# Fitting a helical minibinder to a 3-keto-disaccharide hydrolase domain

The surface this binder covers, on a bacterial 3-keto-disaccharide hydrolase domain-containing protein, has two parts. One is helical, with exposed leucines among charged side chains. The other is a cluster of loops carrying tryptophan, tyrosine and proline rings.

Target sequence: MRISVRVTAALLLGVAALAARPTLRAADEPAPTPPKGFVALFNGKDLEGWQGNIDMKQRATLPKERQDELLKLRTKAAQEHWTVKDGVIHCDGKGGVSLQTVKDYGNFELMIDWKIEKNGDSGLYLRGQPQVQIWDSENTPGAKGADKNSGSGGLWNNPGGDKAKIPLKKADKPVGEWNSFHITVVGDGVTVKLNGELVVDKGKLPNYWEKGKPLPEKGPIELQFHGDPLWFKNIYIKELP

Starting binder, 73 residues: MKFNANEEEKKILREIAYELFGILDDMHEPAARINMGDDGPPEHFTYKDYNEITAILDEGDFAIQKFVEDLEA

Structure prediction before any mutation:
């Protein structure tokens, strides 16, 4: 009876070992497949094509050498806290530095999946301009007044009174579940769909960093660090004329 | 190396320096918000004032950079 229990435990461990093959399952997972006409911004394996952040004011005003020095160090800082596991970019909510594309983009469609925890807060900068809001708008301290329980996808940094600041509806999945953005940027016009729902209809993307100057024709896509754990996957872009 | 720190001590000091980048980003963004204004820019707050504030914050970024370079040297 005790000998048969040991044999059963060994068989159960063998089955558990086969069922718990996370490395093999990860190795068997297909690479991200872009939607038709899109290319992957994220290769599913590492942060190639991504770097730490400087803002568009710094890009406009600092000597190029100083910009390059800051980017080098901020990229090293970002790599300490932005990691890739199982086809997912993960930020641990530490380290103070956002992640931005090395390449600049002008007009585009962007698809990106994102996930947050309770109280989570982040955003997507478009052409280096903040931001398409990502947050737990019910619980995060930053969502107050008209922002409270408004949902994600609004152009949160837009001036007061701009209707695009607040999403047209709350279309977020429950906290801890994956959400999908589909964002279109043409000129200074931004349209945001969250989980297939229209939440911003041709909102204006201002030159946030240099008010009164033309919006730069190109800039990075940035994943905002805001002190909270973040998950991103399935990041695809289609550049538009 | 400029500082007599072991690898674990260097890691702690580096992490503090990286957190300071986040604080400076949190100060750069409010400086830009004052320039934008929630209801438009205040008449008295000029690009000159904004540029002076952001130049001070940029000096902070460079000080962090130098500290990390000295730590890693």
């Amino acid at each position: 009876m005790r000998i048969s229990v040991r044999v059963t435990a060994a068989l159960l461990l063998g089955v558990a070992a086969l069922a718990a093959r996370p490395t093999l399952r990860a190795a068997d997972e297909p690479a991200p497949t872009p939607p038709k006409g899109f290319v992957a911004l994220f290769n599913g394996k590492d942060l190639e094509g991504w770097q730490g952040n400087i803002d568009m004011k710094q890009r406009a005003t600092l000597p190029k050498e100083r910009q390059d020095e800051l980017l080098k160090l901020r990229t090293k800082a970002a790599q300490e806290h932005w990691t890739v596991k199982d086809g997912v970019i993960h930020c641990d909510g530490k380290g103070g530095v956002s992640l931005q594309t090395v390449k600049d983009y002008g007009n585009f469609e962007l698809m990106i999946d994102w996930k947050i925890e309770k109280n989570g807060d982040s955003g997507l900068y478009l052409r280096g301009q903040p931001q398409v809001q990502i947050w737990d708008s019910e619980n995060t301290p930053g969502a107050k007044g008209a922002d409270k329980n408004s949902g994600s996808g609004g152009l949160w940094n837009n001036p007061g009174g701009d209707k695009a600041k607040i999403p047209l509806k709350k279309a977020d999945k429950p906290v801890g579940e994956w959400n999908s953005f589909h964002i279109t940027v043409v000129g200074d016009g931004v349209t945001v769909k969250l989980n297939g729902e229209l939440v911003v209809d041709k909102g204006k993307l201002p030159n946030y960093w240099e008010k009164g100057k033309p919006l730069p024709e190109k800039g990075p896509i940035e994943l905002q660090f805001h002190g909270d754990p973040l998950w991103f996957k399935n990041i695809y872009i289609k550049e538009l004329p | 190396m400029k500082f007599n720190a072991n690898e674990e001590e260097k890691k702690i000091l580096r992490e503090i320096a990286y957190e300071l980048f986040g604080i400076l980003d949190d100060m750069h963004e409010p400086a830009a918000r004052i320039n934008m204004g929630d209801d438009g820019p205040p008449e008295h707050f000029t690009y000159k004032d904004y540029n002076e504030i952001t130049a001070i914050l940029d000096e902070g970024d460079f000080a962090i950079q130098k500290f990390v370079e000295d730590l890693e040297a």

The binder's first helix runs from the target's helical patch to the loops around target Trp156 and Tyr208. After a connecting loop, its second helix returns past target Lys57, Leu70 and Leu73.

All structures and binding effects here are computed predictions, with no experiment behind them. Each mutant is made from, and compared with, the best design so far, called the incumbent.

## Across the two binder helices

I'd call His28Thr with Phe62Glu a heavy loser for predicted binding. In the starting design, binder His28 on the first helix only grazes target Asp55, Gln58 and Trp209, while binder Phe62 on the second rests against target Leu62, Arg66 and Leu70. The mutant cannot be placed reliably on the target, so there are no new contacts to read, and neither mutation can be blamed alone. The start remains the incumbent.

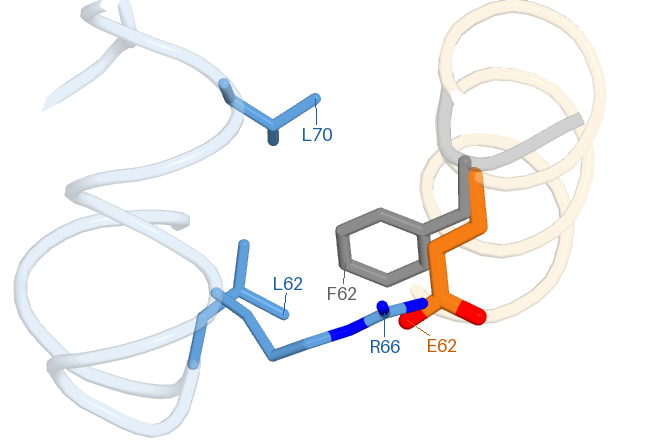
Phe62Glu laid onto the earlier design's pose, with the old side chain gray, the new one orange, and target Leu62, Arg66 and Leu70 blue. Here and below, any dashes link polar atoms that lie close in one sampled model; a bond that most other predictions lack is treated as absent in the text.

## The target's aromatic loops

Arg33Asp with Asp38Val is a probable improvement on the target, and the predicted gain is large. Near the end of the first helix, binder Arg33 lies against target Trp156; Asp33 instead hydrogen-bonds to target Asn157 and Tyr208 and nestles against that tyrosine. In the binder's loop, Val38 keeps the backbone hydrogen bond to target Gly160 and adds packing against target Trp156 and Asn157.

A short hydrogen-bond acceptor and a nonpolar neighbor for the tryptophan plausibly suit these loops, though their contributions cannot be separated. Other contacts shift too: binder Glu29 trades its hydrogen bond with target Asn157 for one with Tyr125. Both mutations are carried forward.

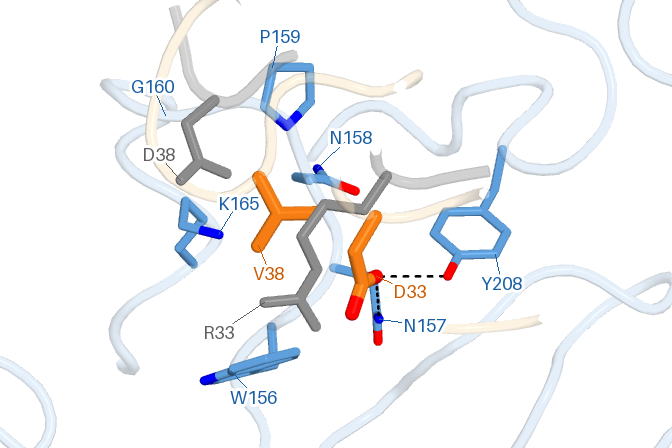
Arg33Asp and Asp38Val among target residues including Trp156, Asn157, Gly160 and Tyr208.

Here is the call for Met36Asp: predicted binding is sharply down. At the tip of the first helix, binder Met36 fits among target Pro159, Pro206, Tyr208 and Lys211. Aspartate only brushes Pro159, and nearby binder Asp33 loses its hydrogen bond to target Asn157. The likely problem is that a short, charged group cannot fill a site lined with rings as flexible, nonpolar methionine does. Methionine stays.

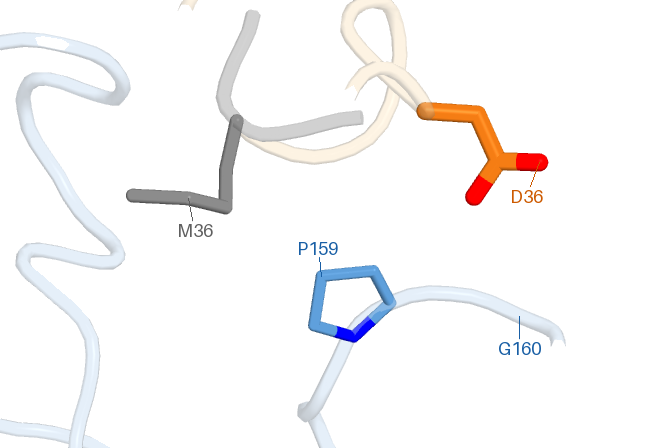
Met36Asp near target Pro159 and Gly160, with the old binder laid onto the new pose.

The way I see it, Tyr47Glu is a gain for predicted binding. Early in the second helix, binder Tyr47 leans on target Lys211, whereas glutamate hardly reaches it. A negative charge near the lysine may help at a distance, but no salt bridge appears, and the contacts alone do not explain the gain. Glu47 joins the incumbent.

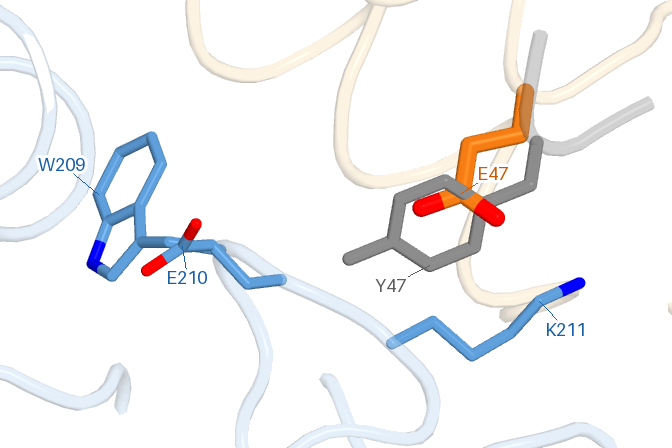
Tyr47Glu beside target Trp209, Glu210 and Lys211.

## In and around the helical patch

Binding to the target under Asp61Leu is predicted to be impaired. On the second helix, binder Asp61 forms a salt bridge with target Arg74, hydrogen-bonds to Gln58 and sits against Leu70. Leucine has a similar branched shape but can make neither polar interaction, and it only skims these residues. The whole binder shifts, with its Tyr18 losing contact with target Ala77 and Glu80. This suggests that the aspartate helps set the pose, and it is retained.

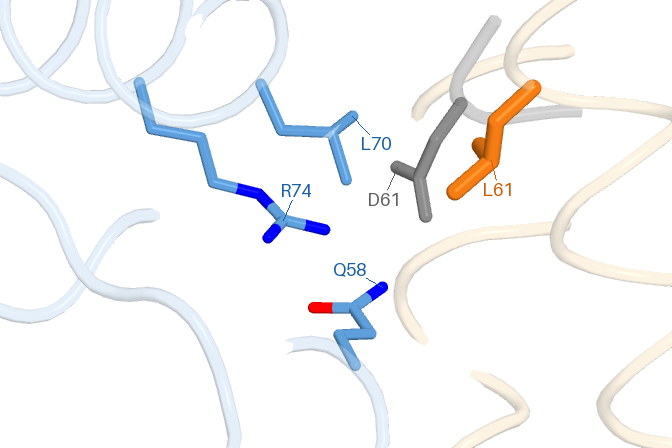
Asp61Leu facing target Gln58, Leu70 and Arg74.

I'd call Gln65Val a predicted winner for binding. One turn further along, binder Gln65 touches target Glu69 and Leu73; valine keeps both and adds Leu70. A compact hydrocarbon side chain probably matches these leucines better than a polar amide does. Binder Glu19 also picks up a hydrogen bond to the backbone of target Gly95. Val65 is carried forward.

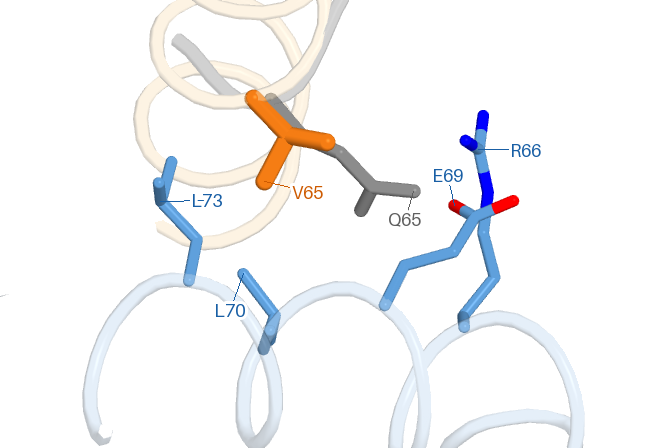
Gln65Val with target Arg66, Glu69, Leu70 and Leu73.

Ile16Ala on the target: a probable wash, as modelled. Neither side chain at this first-helix position makes lasting contact with the target, which may be why trimming it matters so little. The incumbent keeps isoleucine.

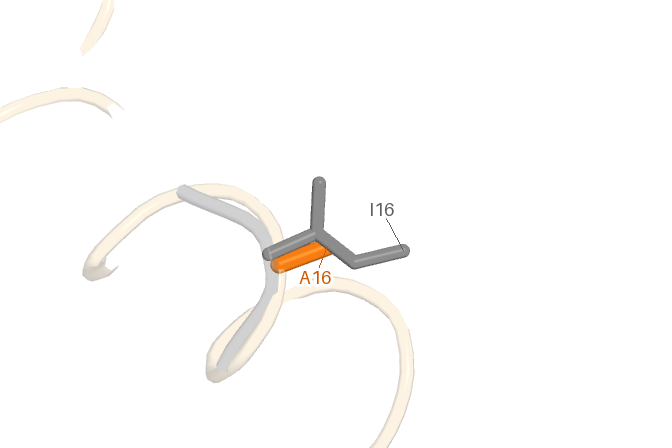
Ile16Ala, with no target residue close enough to be drawn.

For Phe21Leu, the call is that computed binding is flat. Binder Phe21 reaches from the first helix to target Leu73, Arg74 and Val97. Leucine holds the first two and lets go of Val97, while hydrogen bonds from binder Glu15 and Glu19 also drop away. A smaller hydrophobic residue seems adequate here, but it offers no advantage and is not kept.

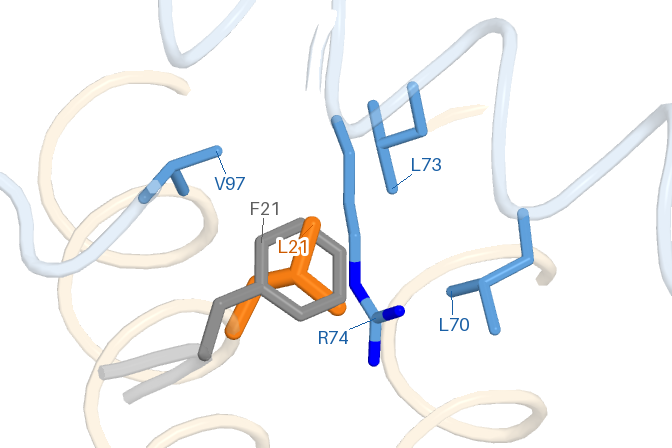
Phe21Leu with target Leu70, Leu73, Arg74 and Val97.

## The connecting loop and second helix

As I see it, Val38Ile is a non-event for predicted binding. Like valine, isoleucine in the binder's loop lies against target Trp156 and Asn157, with backbone hydrogen bonds to target Gly160 and Lys165. The extra carbon finds no new partner, and valine remains.

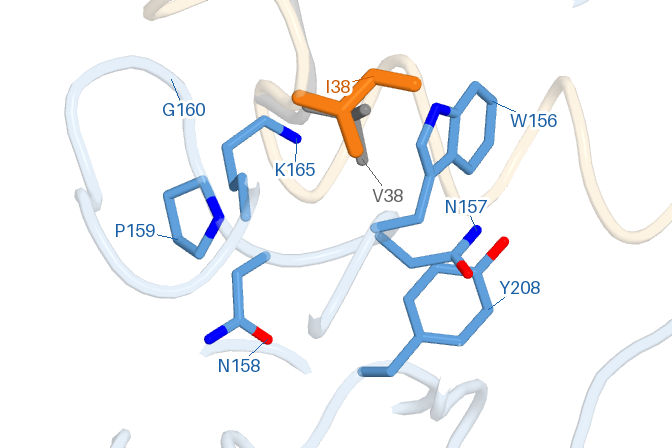
Val38Ile among target residues including Trp156, Asn157, Gly160 and Lys165.

Modelled binding under Thr54Ile is preserved. Both side chains at this second-helix position rest against target Lys57. Both also branch close to the backbone, so shape may count for more here than threonine's hydroxyl. The incumbent is unchanged.

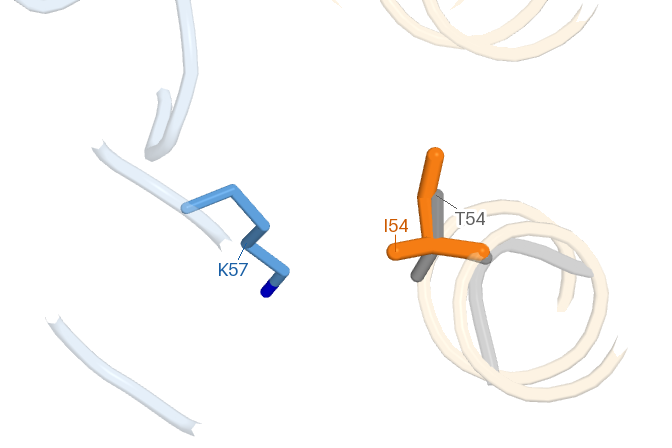
Thr54Ile next to target Lys57.

I'd call Phe62Tyr with Val68Ala a loser for predicted binding. Binder Tyr62 stays against target Arg66 but gives up phenylalanine's contacts with target Leu62 and Leu70. Near the end of the second helix, binder Ala68 still touches target Leu73, though with less side chain than valine offers. Poorer coverage of the leucines could explain the loss, but either mutation might be responsible. Neither is kept.

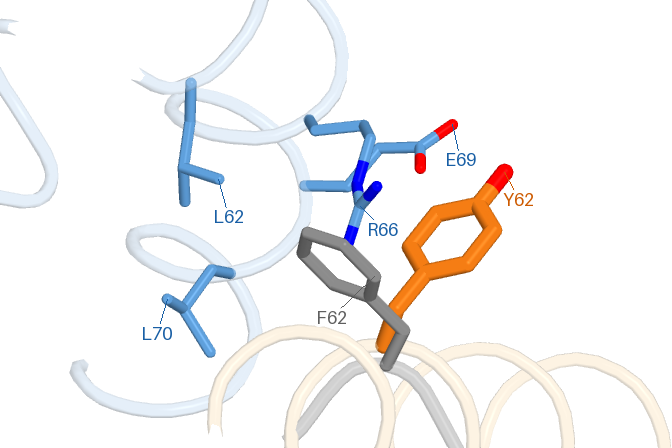
Phe62Tyr with target Leu62, Arg66, Glu69 and Leu70.

## The end of the first helix and the rim at target Arg66

Pro30Ala on the target: a probable improvement in computed binding. Neither residue at binder position 30 has a steady target partner, so direct contacts do not explain the result. Proline inside a helix lacks the backbone NH needed for regular hydrogen bonding, whereas alanine favors helices. The mutation may therefore steady the segment that presents binder Asp33 and Met36. Ala30 enters the incumbent.

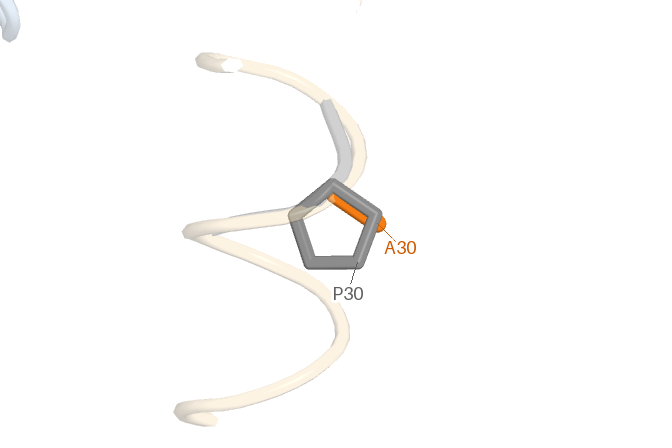
Pro30Ala, with no target residue near enough to appear.

Here is the call for Asn35Leu with Phe62Leu: predicted binding is flat. Binder Leu35 keeps asparagine's backbone hydrogen bond to target Lys211 and adds packing against it. At binder position 62, leucine retains target Arg66 and Leu70 but loses the target's own Leu62. The mutations may each be harmless or may offset one another, and neither is adopted.

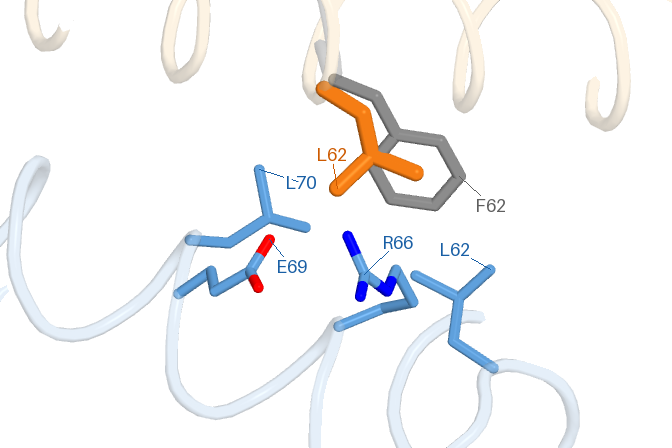
Binder Phe62Leu with target Leu62, Arg66, Glu69 and Leu70.

The way I see it, Glu29Leu is a non-event for modelled binding. Binder Glu29 hydrogen-bonds to target Tyr125, which leucine cannot do. Leucine instead adds packing against target Tyr208, while keeping the backbone hydrogen bond to that residue and the contact with target Trp209. Nonpolar contact seems to make up for the lost polar one. Glutamate stays.

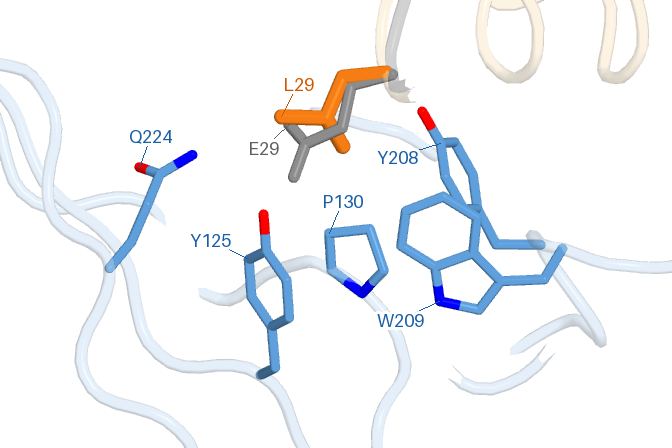
Glu29Leu among target residues including Tyr125, Tyr208 and Trp209.

## Along target Lys57 and Arg66

Binding under Asn51Phe with Phe62Gln is predicted to be preserved. These second-helix mutations make opposite exchanges. Binder position 51 swaps a hydrogen bond to target Lys57 for packing against it. Binder position 62 leaves the target's leucines and hydrogen-bonds to target Arg66 and Glu69. Lysine and arginine have hydrocarbon stems and charged tips, which may let them accept either kind of partner. The incumbent stands.

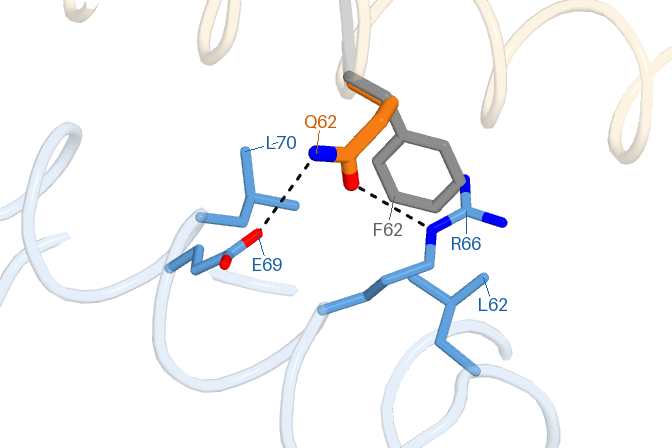
Phe62Gln with target Leu62, Arg66, Glu69 and Leu70.

I'd call Tyr50His neutral for predicted binding. On the second helix, binder Tyr50 touches target Lys57 and Trp209 and hydrogen-bonds to the tryptophan's backbone. The shorter histidine keeps only the lysine contact, suggesting that the link to Trp209 is dispensable. The incumbent retains tyrosine.

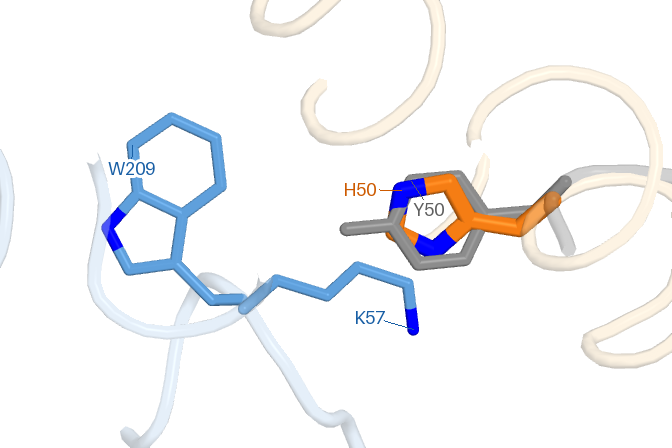
Tyr50His with target Lys57 and Trp209.

Tyr50Asp is a probable wash for computed binding. Aspartate also gives up the tyrosine's contacts with target Trp209, and it forms a salt bridge with target Lys57. Since histidine fares about as well without that bridge, the simplest reading is that this position is tolerant. The mutation is not kept.

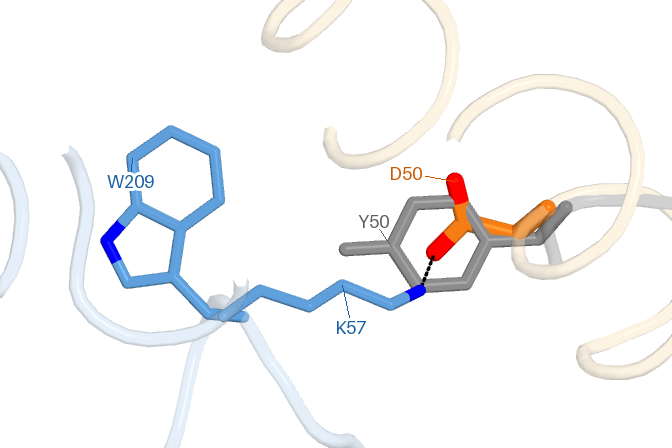
Tyr50Asp with target Lys57 and Trp209.

The call for Phe62Asp is that predicted binding is flat. The binder exchanges a ring lying against target Leu62, Arg66 and Leu70 for a salt bridge to that arginine. An acid is thus tolerated here, which casts suspicion on His28Thr in the earlier pairing with Phe62Glu. Glutamate is longer than aspartate, however, so that remains an inference. Phenylalanine stays.

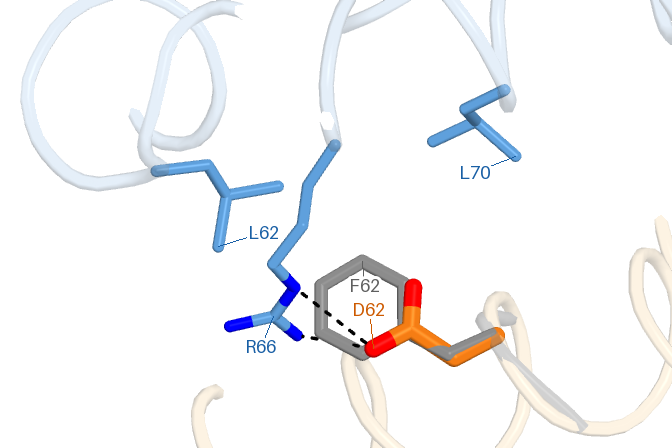
Phe62Asp with target Leu62, Arg66 and Leu70.

## The whole interface

The best design overall carries Pro30Ala, Arg33Asp, Asp38Val, Tyr47Glu and Gln65Val. Its predicted binding is far better than the start's, and its interface is modelled with confidence.

Final binder: MKFNANEEEKKILREIAYELFGILDDMHEAAADINMGVDGPPEHFTEKDYNEITAILDEGDFAIVKFVEDLEA

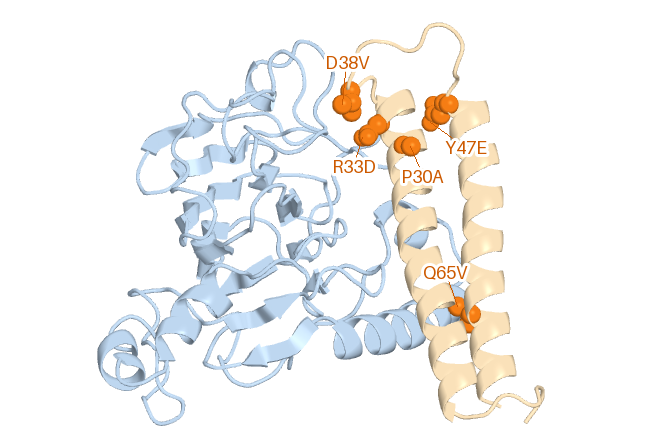
The final complex, with the target pale blue, the binder pale orange, and side chains that differ from the start as orange spheres.

At the target's aromatic loops, the predictions favor a long, nonpolar side chain such as methionine at binder position 36. They also favor aspartate at 33, bonding to target Asn157 and Tyr208, together with valine or isoleucine at 38 against target Trp156. Nearby in the binder, alanine is preferred to proline at 30, and glutamate to tyrosine at 47.

At the helical patch, they favor aspartate at binder position 61 to meet target Gln58 and Arg74, and a compact hydrophobic residue at 65 against target Leu70 and Leu73. Phenylalanine or leucine serves at binder position 21, while positions 16, 29, 50, 54 and 62 each tolerate some change.

The changes they disfavor are a short acid at binder position 36 and a nonpolar replacement for the acid at 61. The pairs His28Thr with Phe62Glu and Phe62Tyr with Val68Ala are also predicted to weaken binding, so keeping binder His28 and Val68 is the cautious choice, although neither is tested alone.